# Substitutions in a minibinder against a Burkholderiales transglycosylase SLT domain-containing protein

The target is a transglycosylase SLT domain-containing protein from Burkholderiales.

Target sequence: MDFLLITVLAGSLGMGQPAQTHQVNVALPAQLPANCVQAAANRYDVPAMLLLAIVKWESRGKQAVNCKNAAGGCDLGIAQINTKWWAPHLMKNYGIAPERLLNDNCQALMAQSYILRKESQAAQCKGNLWCAAARYHSPNSTELQQKYIARVWDEHLGILQRGAF

Starting binder sequence: MSEKERNILLFSLLATLYIAQFPPEKRKEVLEIARKGPITDEKLDKVADISLEVIKENIKGDKDGVEKAYEKILKELE

Predicted structure:
């Protein structure tokens, strides 16, 4: 078995790892520094490839503001973190200003990883991070969760096939 | 896609599936399957589709659906 394949699989499975177990093995654009992706993945034990797949679907790695959701809030930055629930929570508990979620990609990646870890703790997910990704988009609608996860899965496959974001 | 690239994608899909769906004791089984060697583009596409099925069944909380979909992956890789 190829050394690279063993490393990717073991990192993905969490087998035998010290604190630096998540690695970025794909080419990334300059606005997504590998050290920031790895730090976010390792901090909350969230697969780097899942973080990248969500960013790819949400924004394609571009800082954006989207205020067309029915809840009246906006989704901020490369990770499209909402202003109605998650941004206020991050400000209150960690002092992270909402504008940083928009204009600081490393902060946005860290916040995304945190949110996924928190969502994975929901009774629906029982620690499952792909379930957390579905809840990331819509915590209350199985139909919307199913549609979203198919999109993120497609982005995940594309990144793996290209070997690049 | 080269044979090496297909094997990397297969390993990544199986690792993703494991993280999404199965307890730690199945980790070695995933590695054993991944060591069996090359897969065609057609079979890789099928495994990718079935892997999404496993993920969707898990999100719905359907444990029997998860296990049935995983068995489809095993048969595809025989």
């Amino acid at each position: 078995m190829d050394f690279l394949l063993i490393t990717v699989l073991a990192g993905s499975l969490g087998m035998g790892q010290p604190a630096q177990t998540h690695q970025v093995n794909v080419a990334l654009p300059a606005q997504l520094p590998a050290n920031c992706v790895q730090a976010a993945a390792n901090r909350y034990d969230v697969p780097a490839m899942l973080l990248l797949a969500i960013v790819k679907w949400e924004s394609r790695g571009k800082q954006a503001v989207n205020c067309k959701n029915a809840a009246g809030g906006c989704d901020l930055g490369i990770a499209q973190i909402n202003t109605k629930w998650w941004a206020p929570h991050l400000m209150k508990n960690y002092g992270i200003a909402p504008e940083r979620l928009l204009n600081d990609n490393c902060q946005a990646l860290m916040a995304q990883s945190y949110i996924l870890r928190k969502e994975s703790q929901a009774a629906q997910c029982k620690g499952n991070l792909w379930c957390a990704a579905a809840r990331y988009h819509s915590p209350n609608s199985t139909e919307l969760q199913q549609k979203y996860i198919a999109r993120v899965w497609d982005e995940h496959l594309g990144i793996l096939q290209r070997g690049a974001f | 896609m080269s044979e090496k690239e297909r094997n990397i994608l297969l390993f990544s899909l199986l690792a993703t599936l494991y993280i999404a769906q199965f307890p730690p004791e199945k980790r070695k089984e995933v590695l054993e399957i991944a060591r069996k060697g090359p897969i065609t583009d057609e079979k890789l596409d099928k495994v990718a589709d079935i892997s999404l099925e496993v993920i969707k069944e898990n999100i719905k909380g359907d444990k029997d659906g998860v296990e049935k979909a995983y068995e489809k992956i095993l048969k595809e890789l025989e």

All structures and binding effects described here are computed, and none was measured experimentally.

## 1. A15→G and A48→K

In the starting binder, A15 on helix 1 touches target L13, while A48 on helix 3 contacts target L157 and forms a backbone hydrogen bond with target W153. Together, the substitutions are predicted to destabilize the complex severely and are discarded. No reliable binding pose emerges, and their separate effects cannot be resolved.

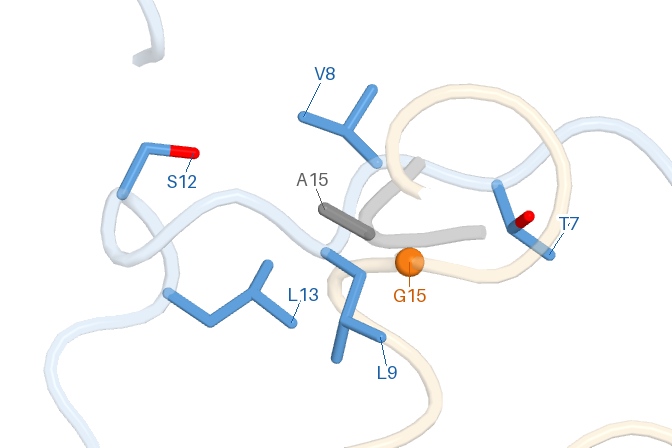
Binder A15→G near target L9, S12 and L13, with the old side chain in gray, the new in orange and target residues in blue. These views use one predicted model apiece and draw its polar contacts as dashes; the description keeps to bonds found in a majority of the models.

## 2. V54→F

Binder V54, on helix 3, has no persistent contact with the target. Phenylalanine is strongly disfavored by the calculation, so valine stays. The binder cannot be placed confidently, perhaps because the bulky ring disturbs its own helix packing.

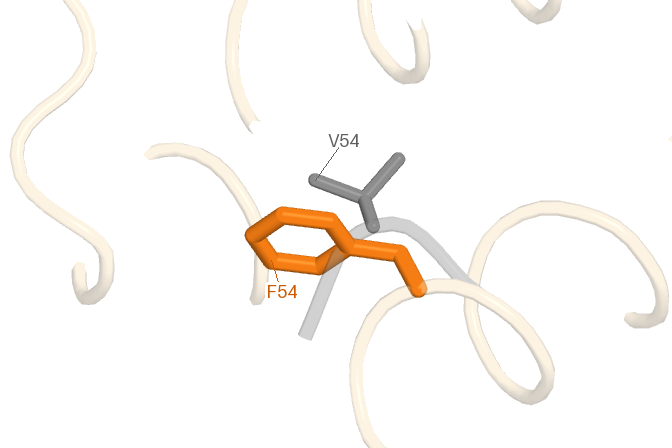
Binder V54→F overlaid on the earlier pose, with no target residue close enough to draw.

## 3. K56→E

Binder K56, on helix 3, rests against target Q146 and shares a backbone hydrogen bond with it. The charge reversal is predicted to weaken binding greatly and is dropped. No dependable pose remains; a carboxylate may be poorly accommodated beside nonpolar target I149 and A150.

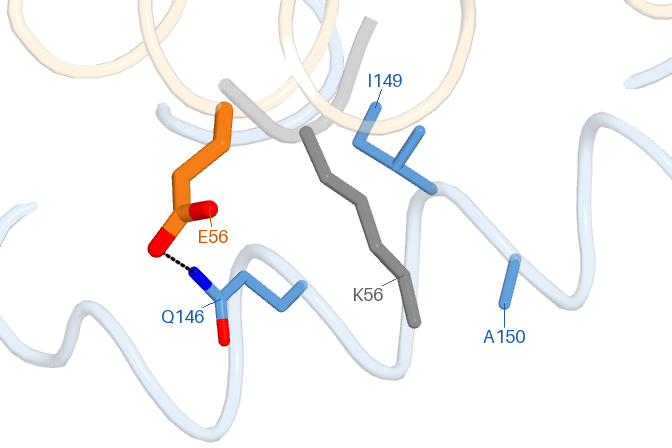
Binder K56→E with target Q146, I149 and A150.

## 4. F11→V and T16→I

On binder helix 1, F11 touches target L5, and T16 touches target W130 and W153. This design ranks far worse and is set aside.

The pose shifts: binder V11 meets target L160, binder A15 reaches target W153, and binder I16 has no lasting contact. Binder L9 and S12 lose target L160, and binder L13 loses target W153. Either substitution could have displaced the helix.

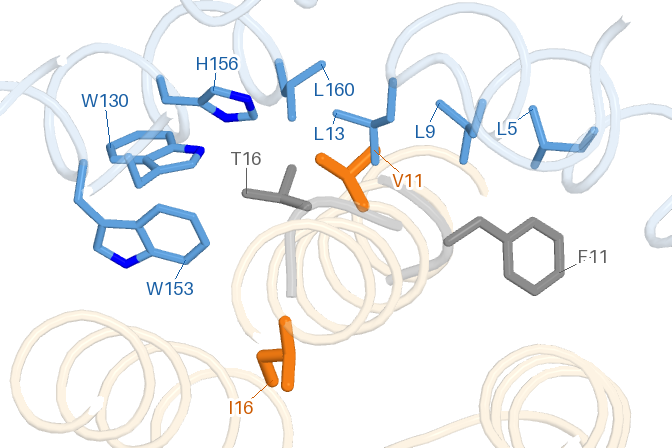
Binder F11→V and T16→I with target L5, W130, W153 and L160.

## 5. I19→D

Binder I19, near the end of helix 1, lies against target P47. Aspartate is predicted to stabilize the complex, making this the best design so far.

Binder D19 has no consistent target contact here, and the hydrogen bond from binder N58 to target N128 disappears. These losses do not explain the gain, although a polar side chain may suit a partly exposed position.

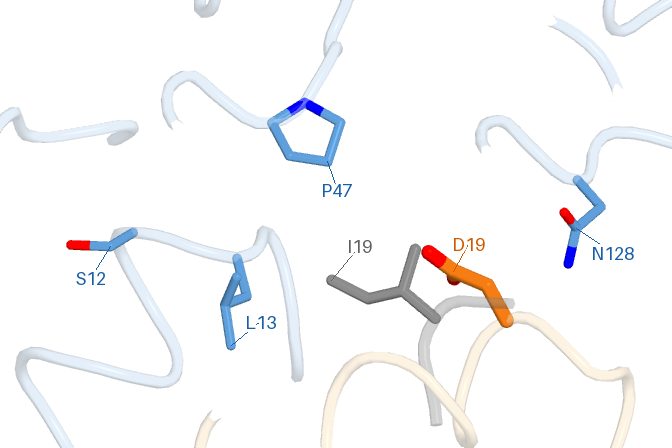
Binder I19→D with target L13, P47 and N128.

## 6. L9→M and L13→I

On binder helix 1, L9 contacts target L160 and Q161, and L13 contacts target W153 and L157. The predicted effect is positive, and both substitutions are carried forward.

Binder M9 now touches target L157 and Q161, while binder I13 keeps the partners of the leucine it replaces. The reshaped hydrophobic pair may fit this target helix more closely, but neither substitution can be credited alone.

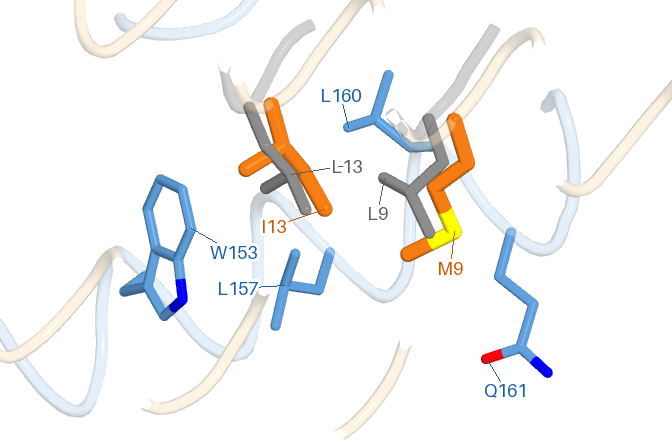
Binder L9→M and L13→I with target W153, L157, L160 and Q161.

## 7. K56→L

Binder K56 still has its side-chain contact and backbone hydrogen bond with target Q146. Leucine leaves predicted binding essentially unchanged, and lysine is retained.

Binder L56 touches target Q146 and I149, but the hydrogen bond is lost, as is the contact between binder K60 and target Q146. Positive charge therefore seems dispensable, suggesting that glutamate's problem in design 3 is its negative charge.

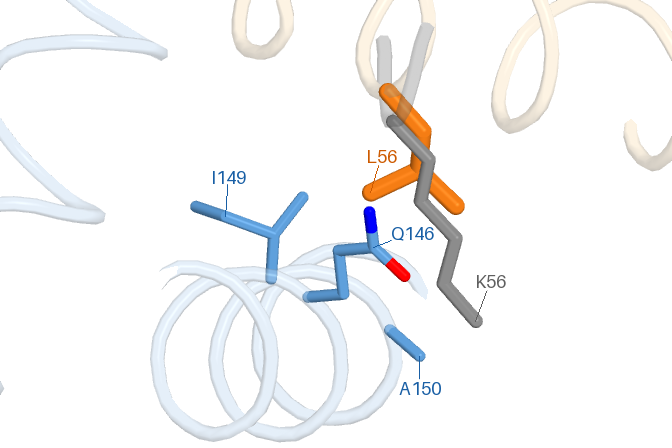
Binder K56→L with target Q146, I149 and A150.

## 8. K4→N and A20→V

At opposite ends of binder helix 1, K4 has no regular target partner and A20 grazes target N128. The design ranks level with the best design so far and is not adopted.

Binder N4 remains unengaged, binder V20 sits against target N128, and binder L31 gains target L9. These peripheral contacts apparently add little.

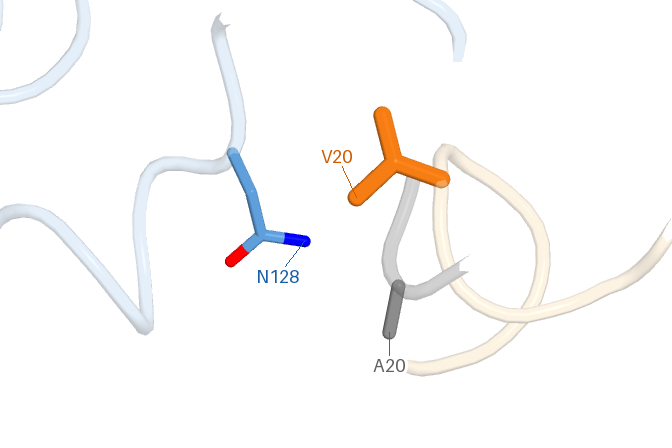
Binder A20→V with target N128.

## 9. Q21→A and A48→E

Binder Q21, in the loop after helix 1, only brushes target N128. Binder A48 contacts target L157 and makes a backbone hydrogen bond with target W153. The pair is favored by the calculation and gives the new best design so far.

Both positions keep the same contacts, leaving the gain unexplained and attributable to neither substitution alone.

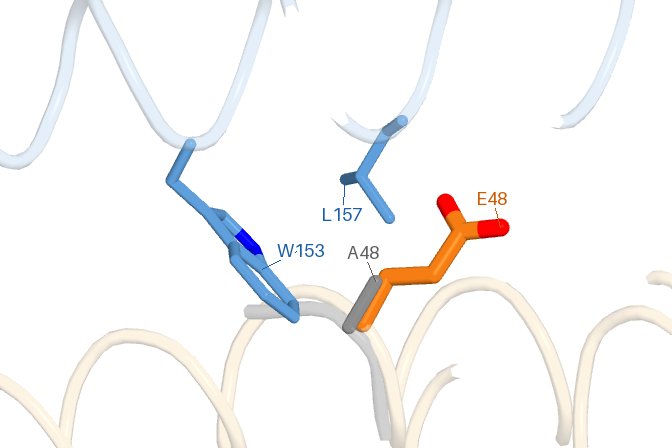
Binder A48→E with target W153 and L157.

## 10. S51→V

Binder S51, on helix 3, sits against target W153. Valine is predicted to weaken binding sharply, and serine is kept. No credible pose is found, possibly because a branched side chain is too wide for the space beside the tryptophan ring.

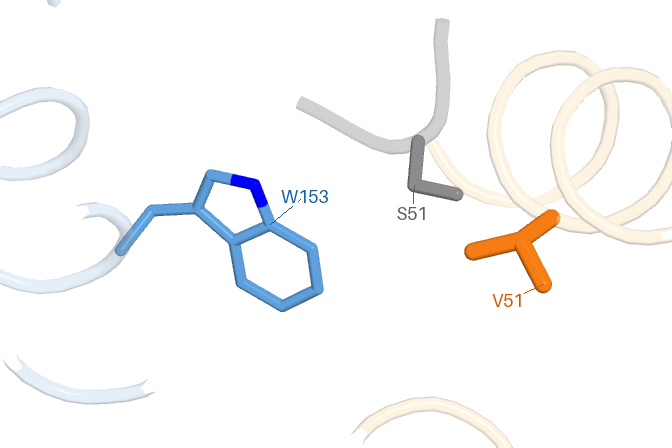
Binder S51→V overlaid on the earlier pose, with target W153.

## 11. Y18→I

Binder Y18, on helix 1, makes only marginal contact with target L13. With isoleucine, the design ranks much worse and is discarded. Its pose is uncertain, which the loss of so slight a contact does not readily explain.

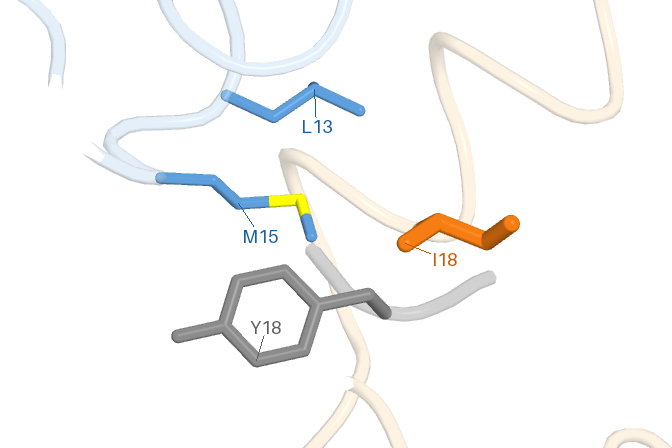
Binder Y18→I overlaid on the earlier pose, with target L13 and M15.

## 12. Y18→F

The same binder tyrosine, lightly touching target L13, now loses only its hydroxyl. The predicted effect is strongly negative, so tyrosine remains. Again no pose is well defined. Both replacements lack the hydroxyl, suggesting that it matters, perhaps within the binder's own fold.

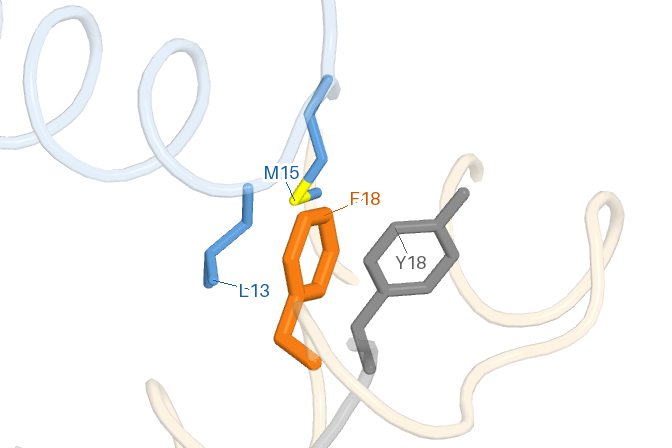
Binder Y18→F overlaid on the earlier pose, with target L13 and M15.

## 13. I8→L and A15→L

On binder helix 1, I8 contacts target L5 and A15 contacts target L13. The two leucines are predicted to destabilize the complex substantially and are not kept. The binder has no reliable placement. Crowding at position 15 is plausible, but the altered branching at position 8 could also be responsible.

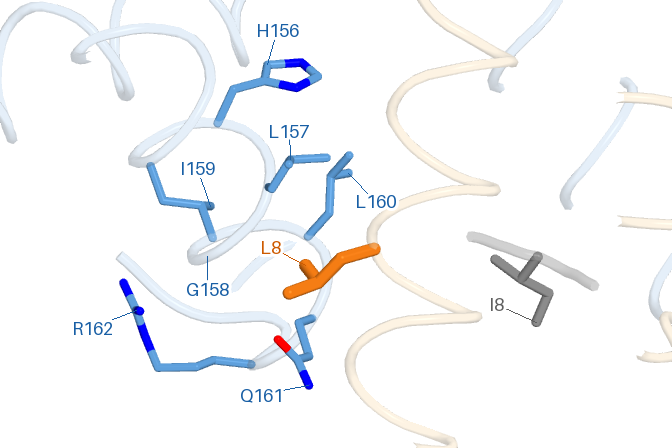
Binder I8→L overlaid on the earlier pose, with target L157, L160 and Q161.

## 14. S12→N and A15→G

On binder helix 1, S12 touches target L160 and A15 touches target L13. The predicted effect is neutral, and the best design so far stands.

Binder N12 keeps target L160, binder G15 loses its contact, and binder T16 gains target H156. Tolerance of glycine here points toward A48→K as the liability in design 1, although the surrounding sequences differ.

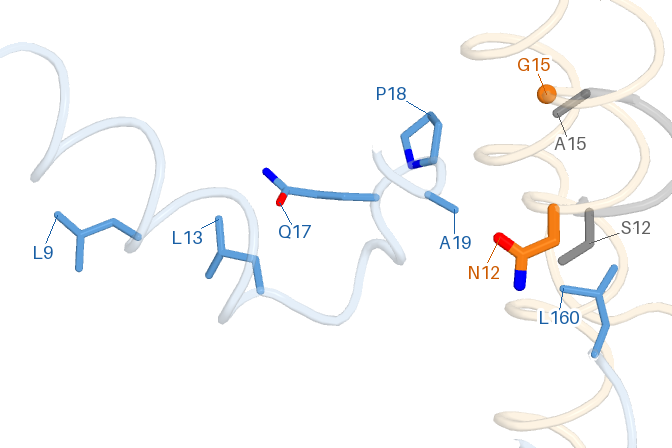
Binder S12→N and A15→G with target L9, L13 and L160.

## 15. S12→T and A20→R

Binder S12 contacts target L160, while binder A20 touches target W130 and forms a backbone hydrogen bond with target N128. The pair is disfavored by the calculation and is dropped.

Binder T12 touches target L13 and L160. Binder R20 trades the alanine's contacts for a salt bridge with target D45, but lies near positively charged target R117. Binder I8 and I55 gain target L9 and I149, respectively, while binder D19 loses its backbone hydrogen bond with target N128 and binder K60 loses target T142. Repulsion and lost hydrogen bonds may outweigh the gains, though threonine could also contribute.

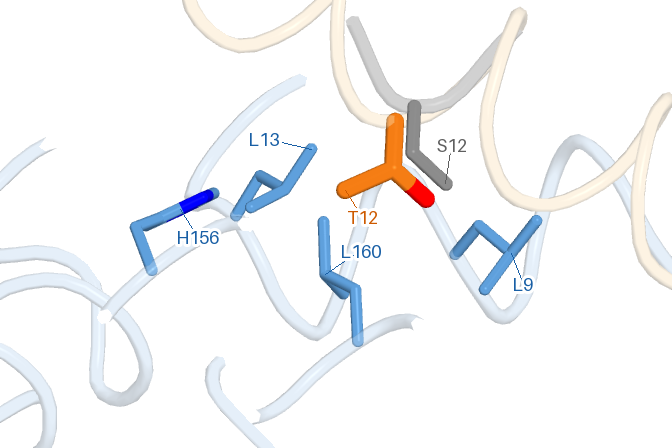
Binder S12→T with target L9, L13, H156 and L160.

## Final design and what the predictions favor

Design 9 is the best overall, carrying L9→M, L13→I, I19→D, Q21→A and A48→E. It ranks far better than the start, and its interface is predicted with confidence.

Final binder sequence: MSEKERNIMLFSILATLYDAAFPPEKRKEVLEIARKGPITDEKLDKVEDISLEVIKENIKGDKDGVEKAYEKILKELE

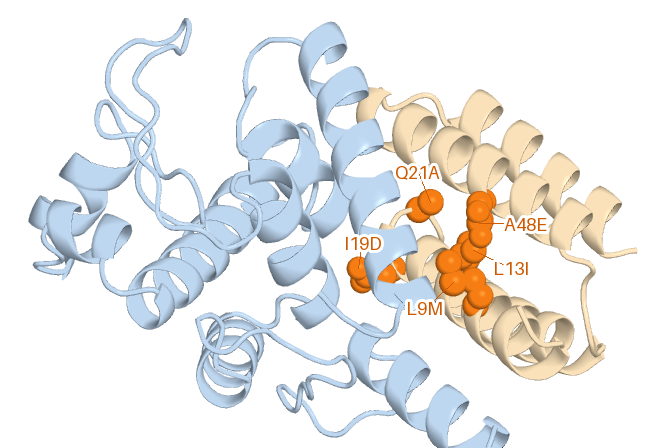
The final complex, with the target in pale blue, the binder in pale orange and substituted side chains as orange spheres.

The predictions favor a largely hydrophobic interface centered on target W153, which is surrounded by binder I13, T16, S51, L52 and I55. Aliphatic binder M9 and I13 cover target L157, with M9 also reaching target L160, and binder I59 contacts target C131, A134 and I149. Binder I8, F11 and A15 present nonpolar side chains to the target's N-terminal helix.

Small residues appear to suit binder positions 15 and 51, and tyrosine is preferred at 18. At the edges, the calculation favors aspartate at binder position 19 and, as a pair, alanine at 21 with glutamate at 48. Binder D19 and A20 form backbone hydrogen bonds with target N128, and binder position 56 accepts lysine or leucine.

The predictions argue against phenylalanine at binder position 54, glutamate at 56, valine at 51, and isoleucine or phenylalanine at 18. The binder combinations G15 with K48, V11 with I16, L8 with L15, and T12 with R20 are also disfavored, though no member was tested alone.